Side-chain changes in a nanobody against a Leucothrix monooxygenase

The target was the antibiotic biosynthesis monooxygenase from Leucothrix, possibly a single domain of it.

Target sequence: MLIVEFEIKPDYADQFATLVQAQADNSLKLEPDCHFFMVERREDANNKFVLSEVYTHAKAFQEHLASAHFLDFDNNIADWVIEKNVRSIE

Starting nanobody, numbered sequentially rather than by an antibody scheme: QVQLQESGGGLVQAGGSLRLSCAASGITFSDAFLAWYRQTPGKQRERIAIITDSGRTNYVDSVKGRFTISRDDAKNTMYLQMNSLIPEDTAVYYCNLNAWLDGRLVNFWGRGTQVTVSS

In silico complex, binder last:
Amino acid sequence: MLIVEFEIKPDYADQFATLVQAQADNSLKLEPDCHFFMVERREDANNKFVLSEVYTHAKAFQEHLASAHFLDFDNNIADWVIEKNVRSIE
Amino acid sequence: QVQLQESGGGLVQAGGSLRLSCAASGITFSDAFLAWYRQTPGKQRERIAIITDSGRTNYVDSVKGRFTISRDDAKNTMYLQMNSLIPEDTAVYYCNLNAWLDGRLVNFWGRGTQVTVSS
Repeated sequence: MLIVEFEIKPDYADQFATLVQAQADNSLKLEPDCHFFMVERREDANNKFVLSEVYTHAKAFQEHLASAHFLDFDNNIADWVIEKNVRSIE
Repeated sequence: QVQLQESGGGLVQAGGSLRLSCAASGITFSDAFLAWYRQTPGKQRERIAIITDSGRTNYVDSVKGRFTISRDDAKNTMYLQMNSLIPEDTAVYYCNLNAWLDGRLVNFWGRGTQVTVSS
């Protein structure tokens, strides 16, 4: 399982919530090796998001990052991101 | 030590072409995904082209049909062919190598090469 944590500039947090949910939906629809993708907006900080993602293997996540729909998402949100962290658990 | 070295940047007239190269040392491309980014002052780096280890490519709309990313793993070198250049393509271009090392996804970056497109 991969955990992706975002801290977003507060003025863009609502827009990010919309785009990151669309990204999650696109990954589940378009990537056969994406098995789970859940977006949680933190209750204690509305500009912080936690994504829980499950892929077949490490390369499948790397292929997710190379996909056309992710490329569009990533470039659209790049200027809004204060911090992004990716870590593996399990 | 991993090092990425871009070359091929410079000044070119609008409508012209350039070919950027990125040579790697200290790591082989083999399983790595490769990308070109560009950056204008005051903005974040933008990923404009990516090529997977199997040769599959993706581009942002602003460069599709004009730019072509390629890789030559035997020479440990990646390329960006840039055709039909416009002034909006003026930027510092960076090569990027993305690989799994010890369970972590790691990015390596070149130093960047300036591309300037004059009208």

All structures and binding changes described here are computational predictions, not observations.

The binder bearing D31N/L105Y was predicted to engage the target less tightly than the incumbent, at this point the starting sequence. In CDR1, D31 had only grazed target Q62, while L105 in CDR3 had rested against target F61 and Q62. Tyrosine may have been too bulky there, but the variant could not be placed reliably, so its contacts were unknown.

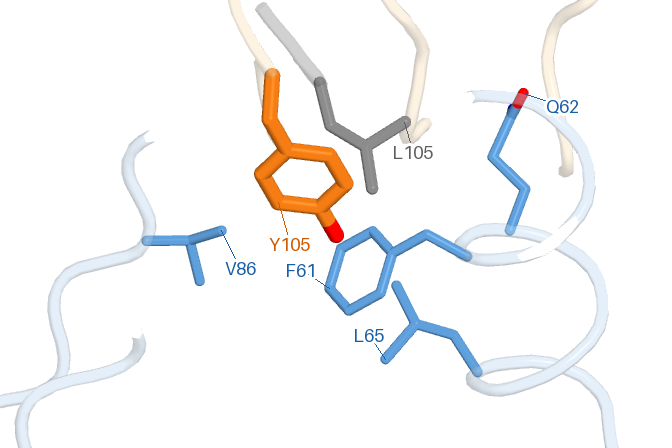
L105Y near target F61, Q62, L65 and V86, with the old side chain gray, the new one orange and target residues blue. The close-ups each come from a single predicted structure, whose polar contacts are dashed; the discussion ignores those that don't recur across predictions.

Predicted binding by the F33K/W100K variant trailed that of the incumbent by a wide margin. F33 in CDR1 had lain against target K59, Q62, E63 and A66, and W100 in CDR3 against target A58. No dependable binding geometry emerged, plausibly because flexible, charged side chains had replaced aromatic surfaces.

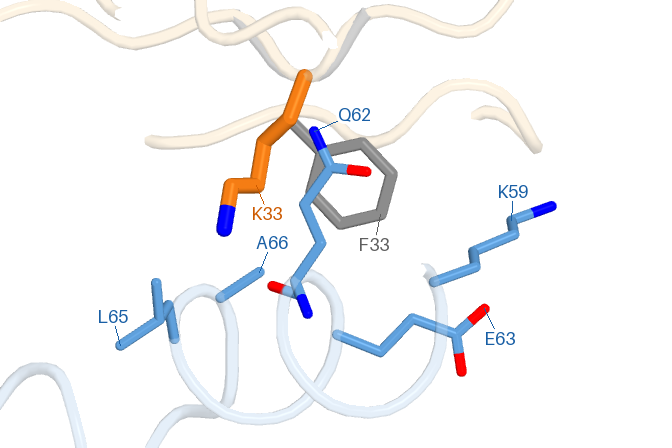
F33K laid onto the earlier design's pose, with target K59, Q62, E63, L65 and A66.

T52V/N98F was expected to weaken binding greatly. T52 in CDR2 had made marginal contact with target A66, whereas N98 in CDR3 had hydrogen-bonded to target Q62 through both backbone and side chain. Phenylalanine cannot supply that side-chain bond, a possible cause, although the variant's position on the target was unresolved.

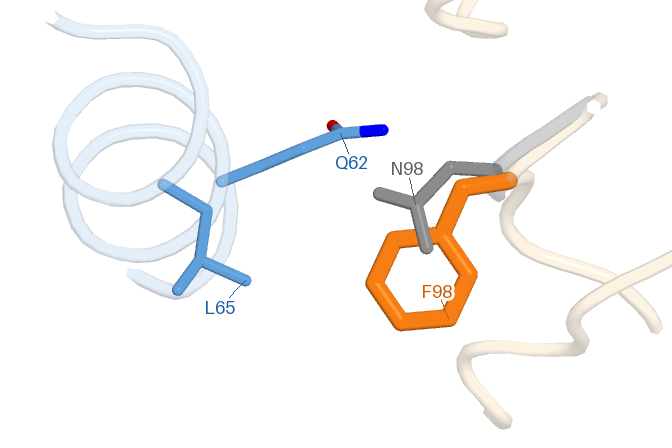
N98F laid onto the earlier design's pose, with target Q62 and L65.

When R56K/N98L was modeled, the complex was strongly destabilized. The CDR2 change conserved a positive charge at the edge of target E63, while leucine removed the amide that N98 had offered target Q62. The loss of the amide seemed the likelier cause, but no trustworthy arrangement was available to examine.

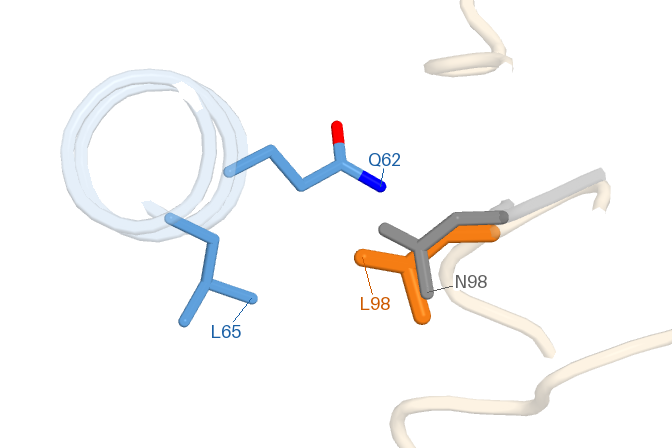
N98L with target Q62 and L65.

The binder bearing F33H/Y59W was predicted to engage the target less tightly than the incumbent. H33 stayed against target Q62 and E63 and hydrogen-bonded to the Q62 backbone and to E63, but gave up phenylalanine's contact with target K59 and A66. Binder position 59, in CDR2, only brushed target L71 before and after. The new polar bonds may not have repaid the loss of nonpolar contact.

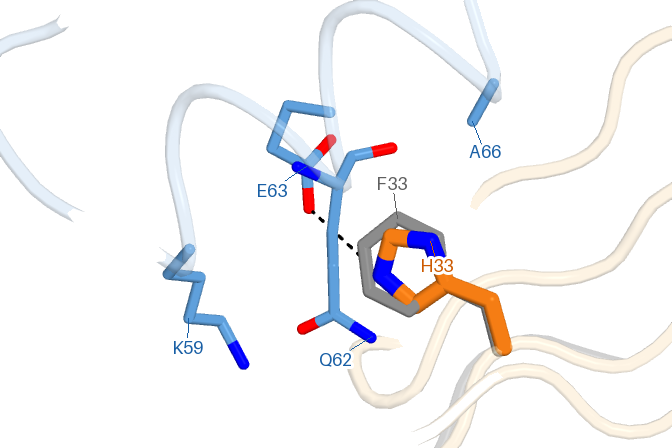
F33H with target K59, Q62, E63 and A66.

Computed binding by the I50Y/N98G variant fell far below that of the incumbent. I50 in CDR2 had sat against target A66, where tyrosine might not fit, and glycine left position 98 without a side chain to bond to target Q62. The variant's placement was too uncertain to test either explanation.

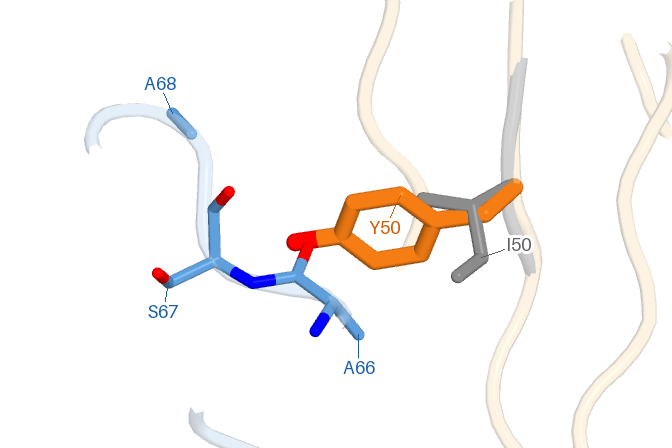
I50Y laid onto the earlier design's pose, with target A66, S67 and A68.

F33M was expected to strengthen binding, and this design became the incumbent. Methionine exchanged the ring's contacts with target K59, Q62, E63 and A66 for contact with target L65, and the nanobody settled into a different position. The binder's D31 backbone gained a hydrogen bond to target Q62, framework Q44 gained one to the target N75 backbone, and framework R47 formed a salt bridge with target D74. Lost were the R47 bond to the target L65 backbone, the N58 contact with target A68 and the N98 backbone bond to target Q62. As the only change, F33M accounted for the gain, perhaps because a flexible nonpolar side chain let the whole interface seat better.

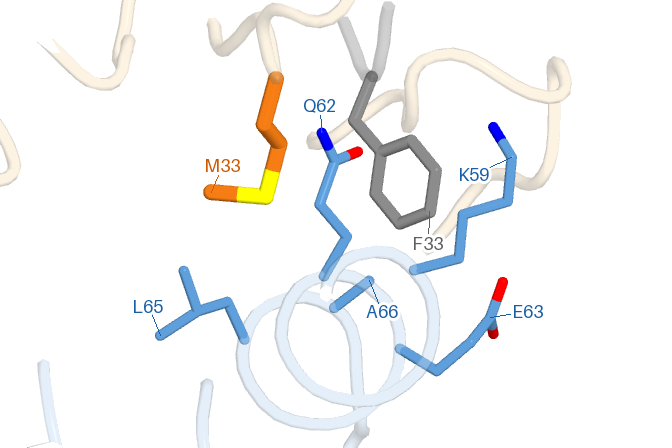
F33M with target K59, Q62, E63, L65 and A66.

When D53E/L105Q was modeled, the stability of the complex was essentially unaffected, and the incumbent was retained. In CDR2, E53 kept aspartate's salt bridge to target K59 and backbone bond to target Q62, though it no longer lay against Q62. Like leucine, Q105 contacted target F61 and V86 and paired with the V86 backbone. Preserving the charge and backbone bonds apparently sufficed.

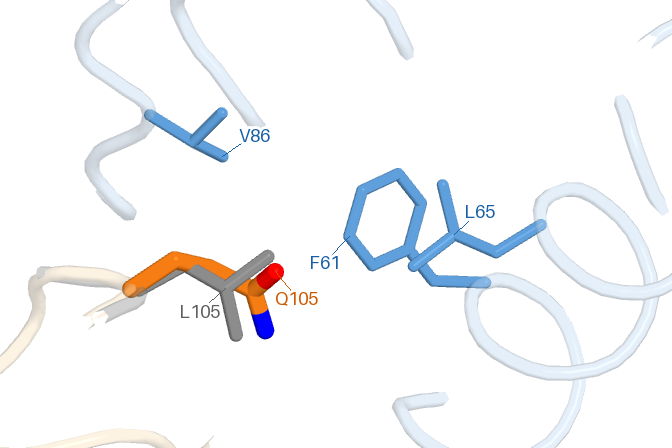
L105Q with target F61, L65 and V86.

The binder bearing A32H/D53L was predicted to engage the target less tightly than the incumbent. Position 32 in CDR1 remained at the fringe of target Q62, but L53 lost the salt bridge to target K59 and the backbone bond to Q62. The binder's Q44 bond to target N75 and T52 contact with target Q62 also disappeared. Set beside the tolerated glutamate, this suggested that position 53 benefited from a negative charge.

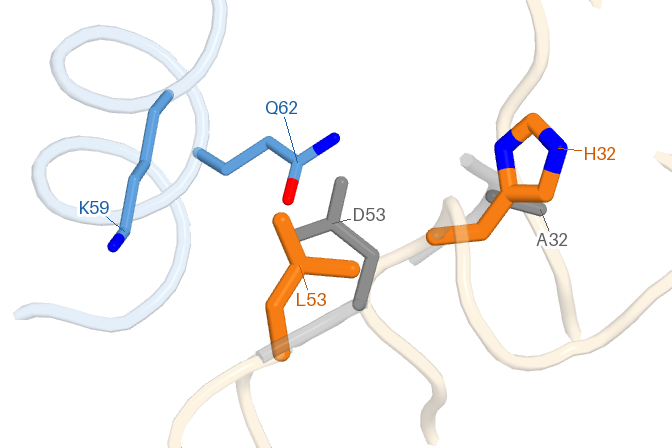
D53L and A32H with target K59 and Q62.

Predicted binding by the D31E/N98E variant surpassed that of the incumbent, which it replaced. E31 kept the backbone bond to target Q62, and position 98 only skimmed target L65 with either side chain. N98 had already lost its bonds to Q62 in the M33 design, which may have made it easier to replace. The contacts did not explain the gain or show which change produced it.

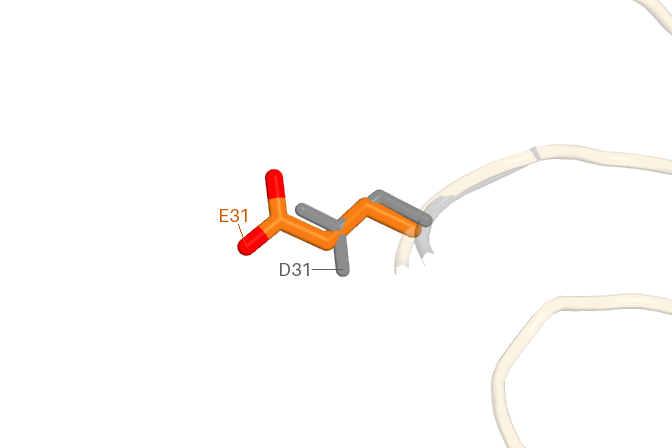
D31E, with no target residue close enough to be drawn.

N58D/G103L was expected to weaken binding sharply. N58 in CDR2 had hydrogen-bonded to the target A66 backbone, whereas D58 only hovered by target A66, S67 and A68. L103 in CDR3 retained glycine's backbone pairing with target S88. Aspartate cannot donate a hydrogen bond to a backbone carbonyl, which offered one explanation, though losing glycine's flexibility could also have contributed.

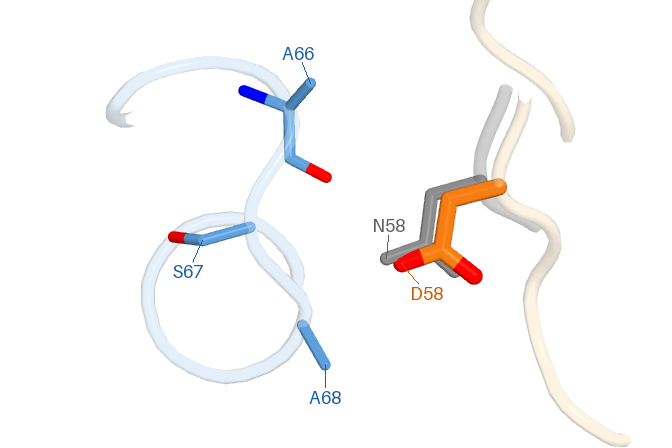
N58D with target A66, S67 and A68.

When M33H/I50Q was modeled, the complex was markedly destabilized. Methionine had contacted target Q62 and L65, but histidine reached only Q62, and Q50 lay against target L71 instead of A66. The binder's E31 and D53 backbone bonds to target Q62 were lost, as was its T52 contact there. Polar side chains probably suited the nonpolar L65 and A66 surface poorly.

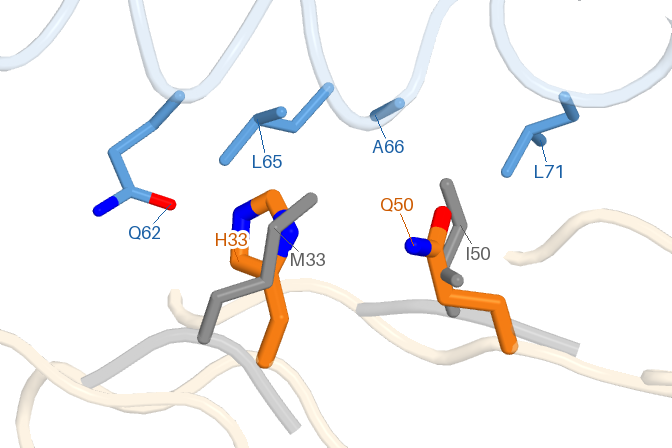
M33H and I50Q with target Q62, L65, A66 and L71.

The binder bearing E31D/M33Y was predicted to engage the target much less tightly than the incumbent. D31 lost the backbone bond to target Q62, while Y33 still contacted target Q62 and L65, and R104 in CDR3 came to rest against target R87. A rigid ring may have displaced CDR1, but the reversion at position 31 could also have been responsible.

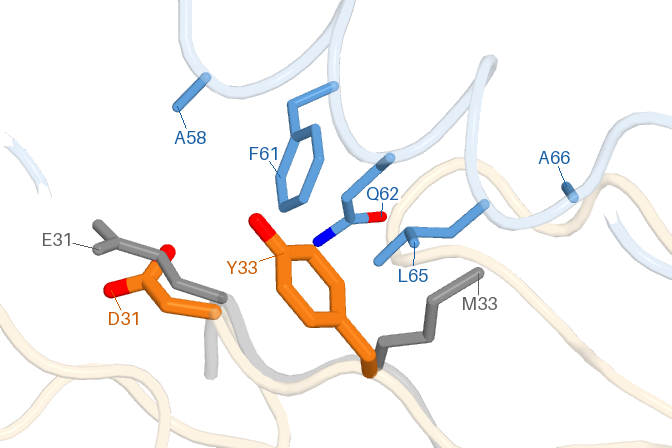
M33Y and E31D with target A58, F61, Q62, L65 and A66.

Computed binding by the M33L/A99I variant exceeded that of the incumbent, and both changes were carried forward. L33 preserved the contacts with target Q62 and L65, and binder R104 gained contact with target R87. Position 99 in CDR3 had no persistent contact with the target as either residue. Leucine may have fitted with less loss of flexibility than methionine, or isoleucine may have supported the loop; neither was tested alone.

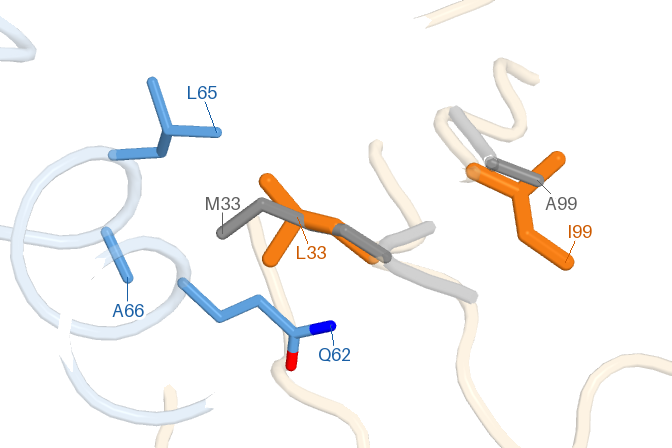
M33L and A99I with target Q62, L65 and A66.

A32Y/G103S was expected to weaken binding and was not retained. Y32, like alanine, scarcely met target Q62. S103 kept the backbone pairing with target S88 and added close contact with it, so no lost interaction accounted for the decline. Together with the G103L design, this hinted that the loop preferred glycine, although both had a second change.

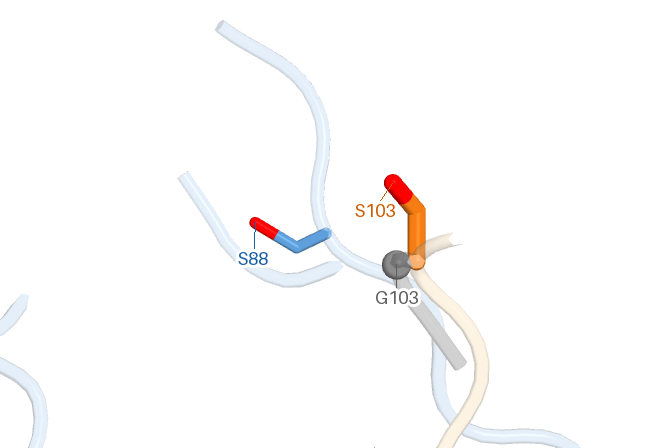
G103S with target S88.

When E31I/Y59S was modeled, the complex was destabilized relative to the incumbent. I31 maintained the backbone bond to target Q62, and S59 remained as peripheral to target L71 as tyrosine had been. The contacts left the result unexplained; either change might have acted through the nanobody's own structure.

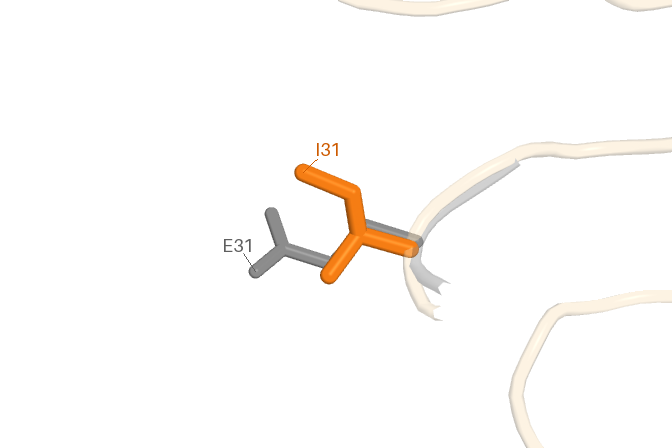
E31I, with no target residue near enough to be drawn.

The binder bearing E31D/L105F was predicted to engage the target far less tightly than the incumbent. D31 kept its backbone bond to target Q62. F105 retained the contacts with target F61 and V86, including the backbone pairing, and additionally reached target L65. The loss was therefore not evident from the contacts, and could have reflected crowding by the ring or the shorter acid at position 31.

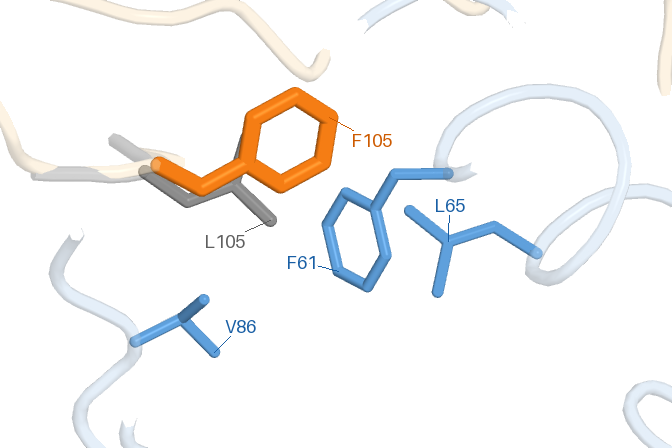
L105F with target F61, L65 and V86.

Predicted binding by the I50Y/W100Y variant lagged far behind that of the incumbent. I50 had covered target A66, and W100 had spanned target L2, F61, V86, R87 and S88. Tyrosine may have been too large at the first site and too small at the second, but the variant's docking was too uncertain to show its contacts.

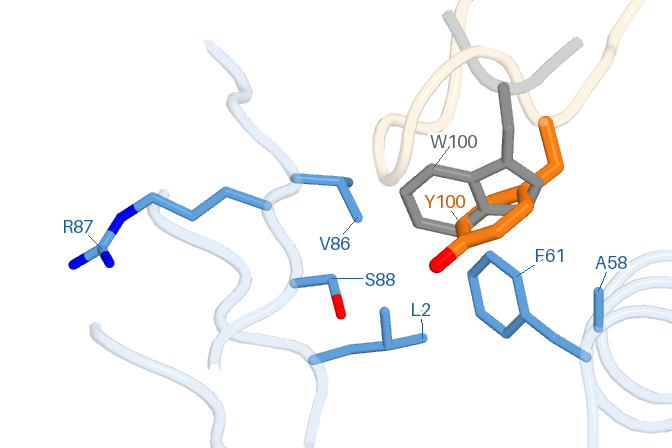
W100Y with target L2, A58, F61, V86, R87 and S88.

The best design overall carried D31E/F33L/N98E/A99I relative to the start. Its predicted binding was far stronger, and its interface was modeled with confidence.

Final sequence: QVQLQESGGGLVQAGGSLRLSCAASGITFSEALLAWYRQTPGKQRERIAIITDSGRTNYVDSVKGRFTISRDDAKNTMYLQMNSLIPEDTAVYYCNLEIWLDGRLVNFWGRGTQVTVSS

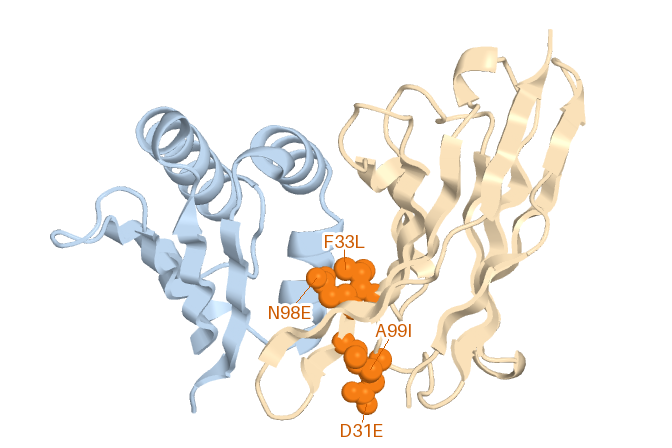
The whole final complex, with the target pale blue, the binder pale orange and side chains differing from the start as orange spheres.

Against the target's helical surface, the predictions favored a nonpolar, nonaromatic side chain at binder position 33, leucine or methionine, beside target Q62 and L65. They also favored keeping I50 against target A66, an acid at position 53 opposite target K59, and the N58 amide for the target A66 backbone. The E31 and D53 backbones bonded to target Q62, and binder R56 formed a salt bridge with target E63. Framework residues, never varied, extended the interface: R47 met target L71, D74 and N75, Q44 met target N75 and D79, and V60 met target L71.

Along the target's strand, the predictions favored a broad W100 ring over target L2, F61 and V86 to S88, with G103 and L105 pairing with the backbones of target S88 and V86. Glutamine appeared acceptable at position 105. Binder R104 lay against target R87 despite their like charges. E31, E98 and I99 belonged to improved designs without a clear role for their side chains.

The predictions disfavored designs with aromatic or charged residues at position 33, bulky or polar replacements for I50, removal of the acid at 53 or the amide at 58, replacement of W100 or G103, rings at 105, or a return to aspartate at 31. Only F33M was tested alone, so the other preferences remained inferences from paired changes.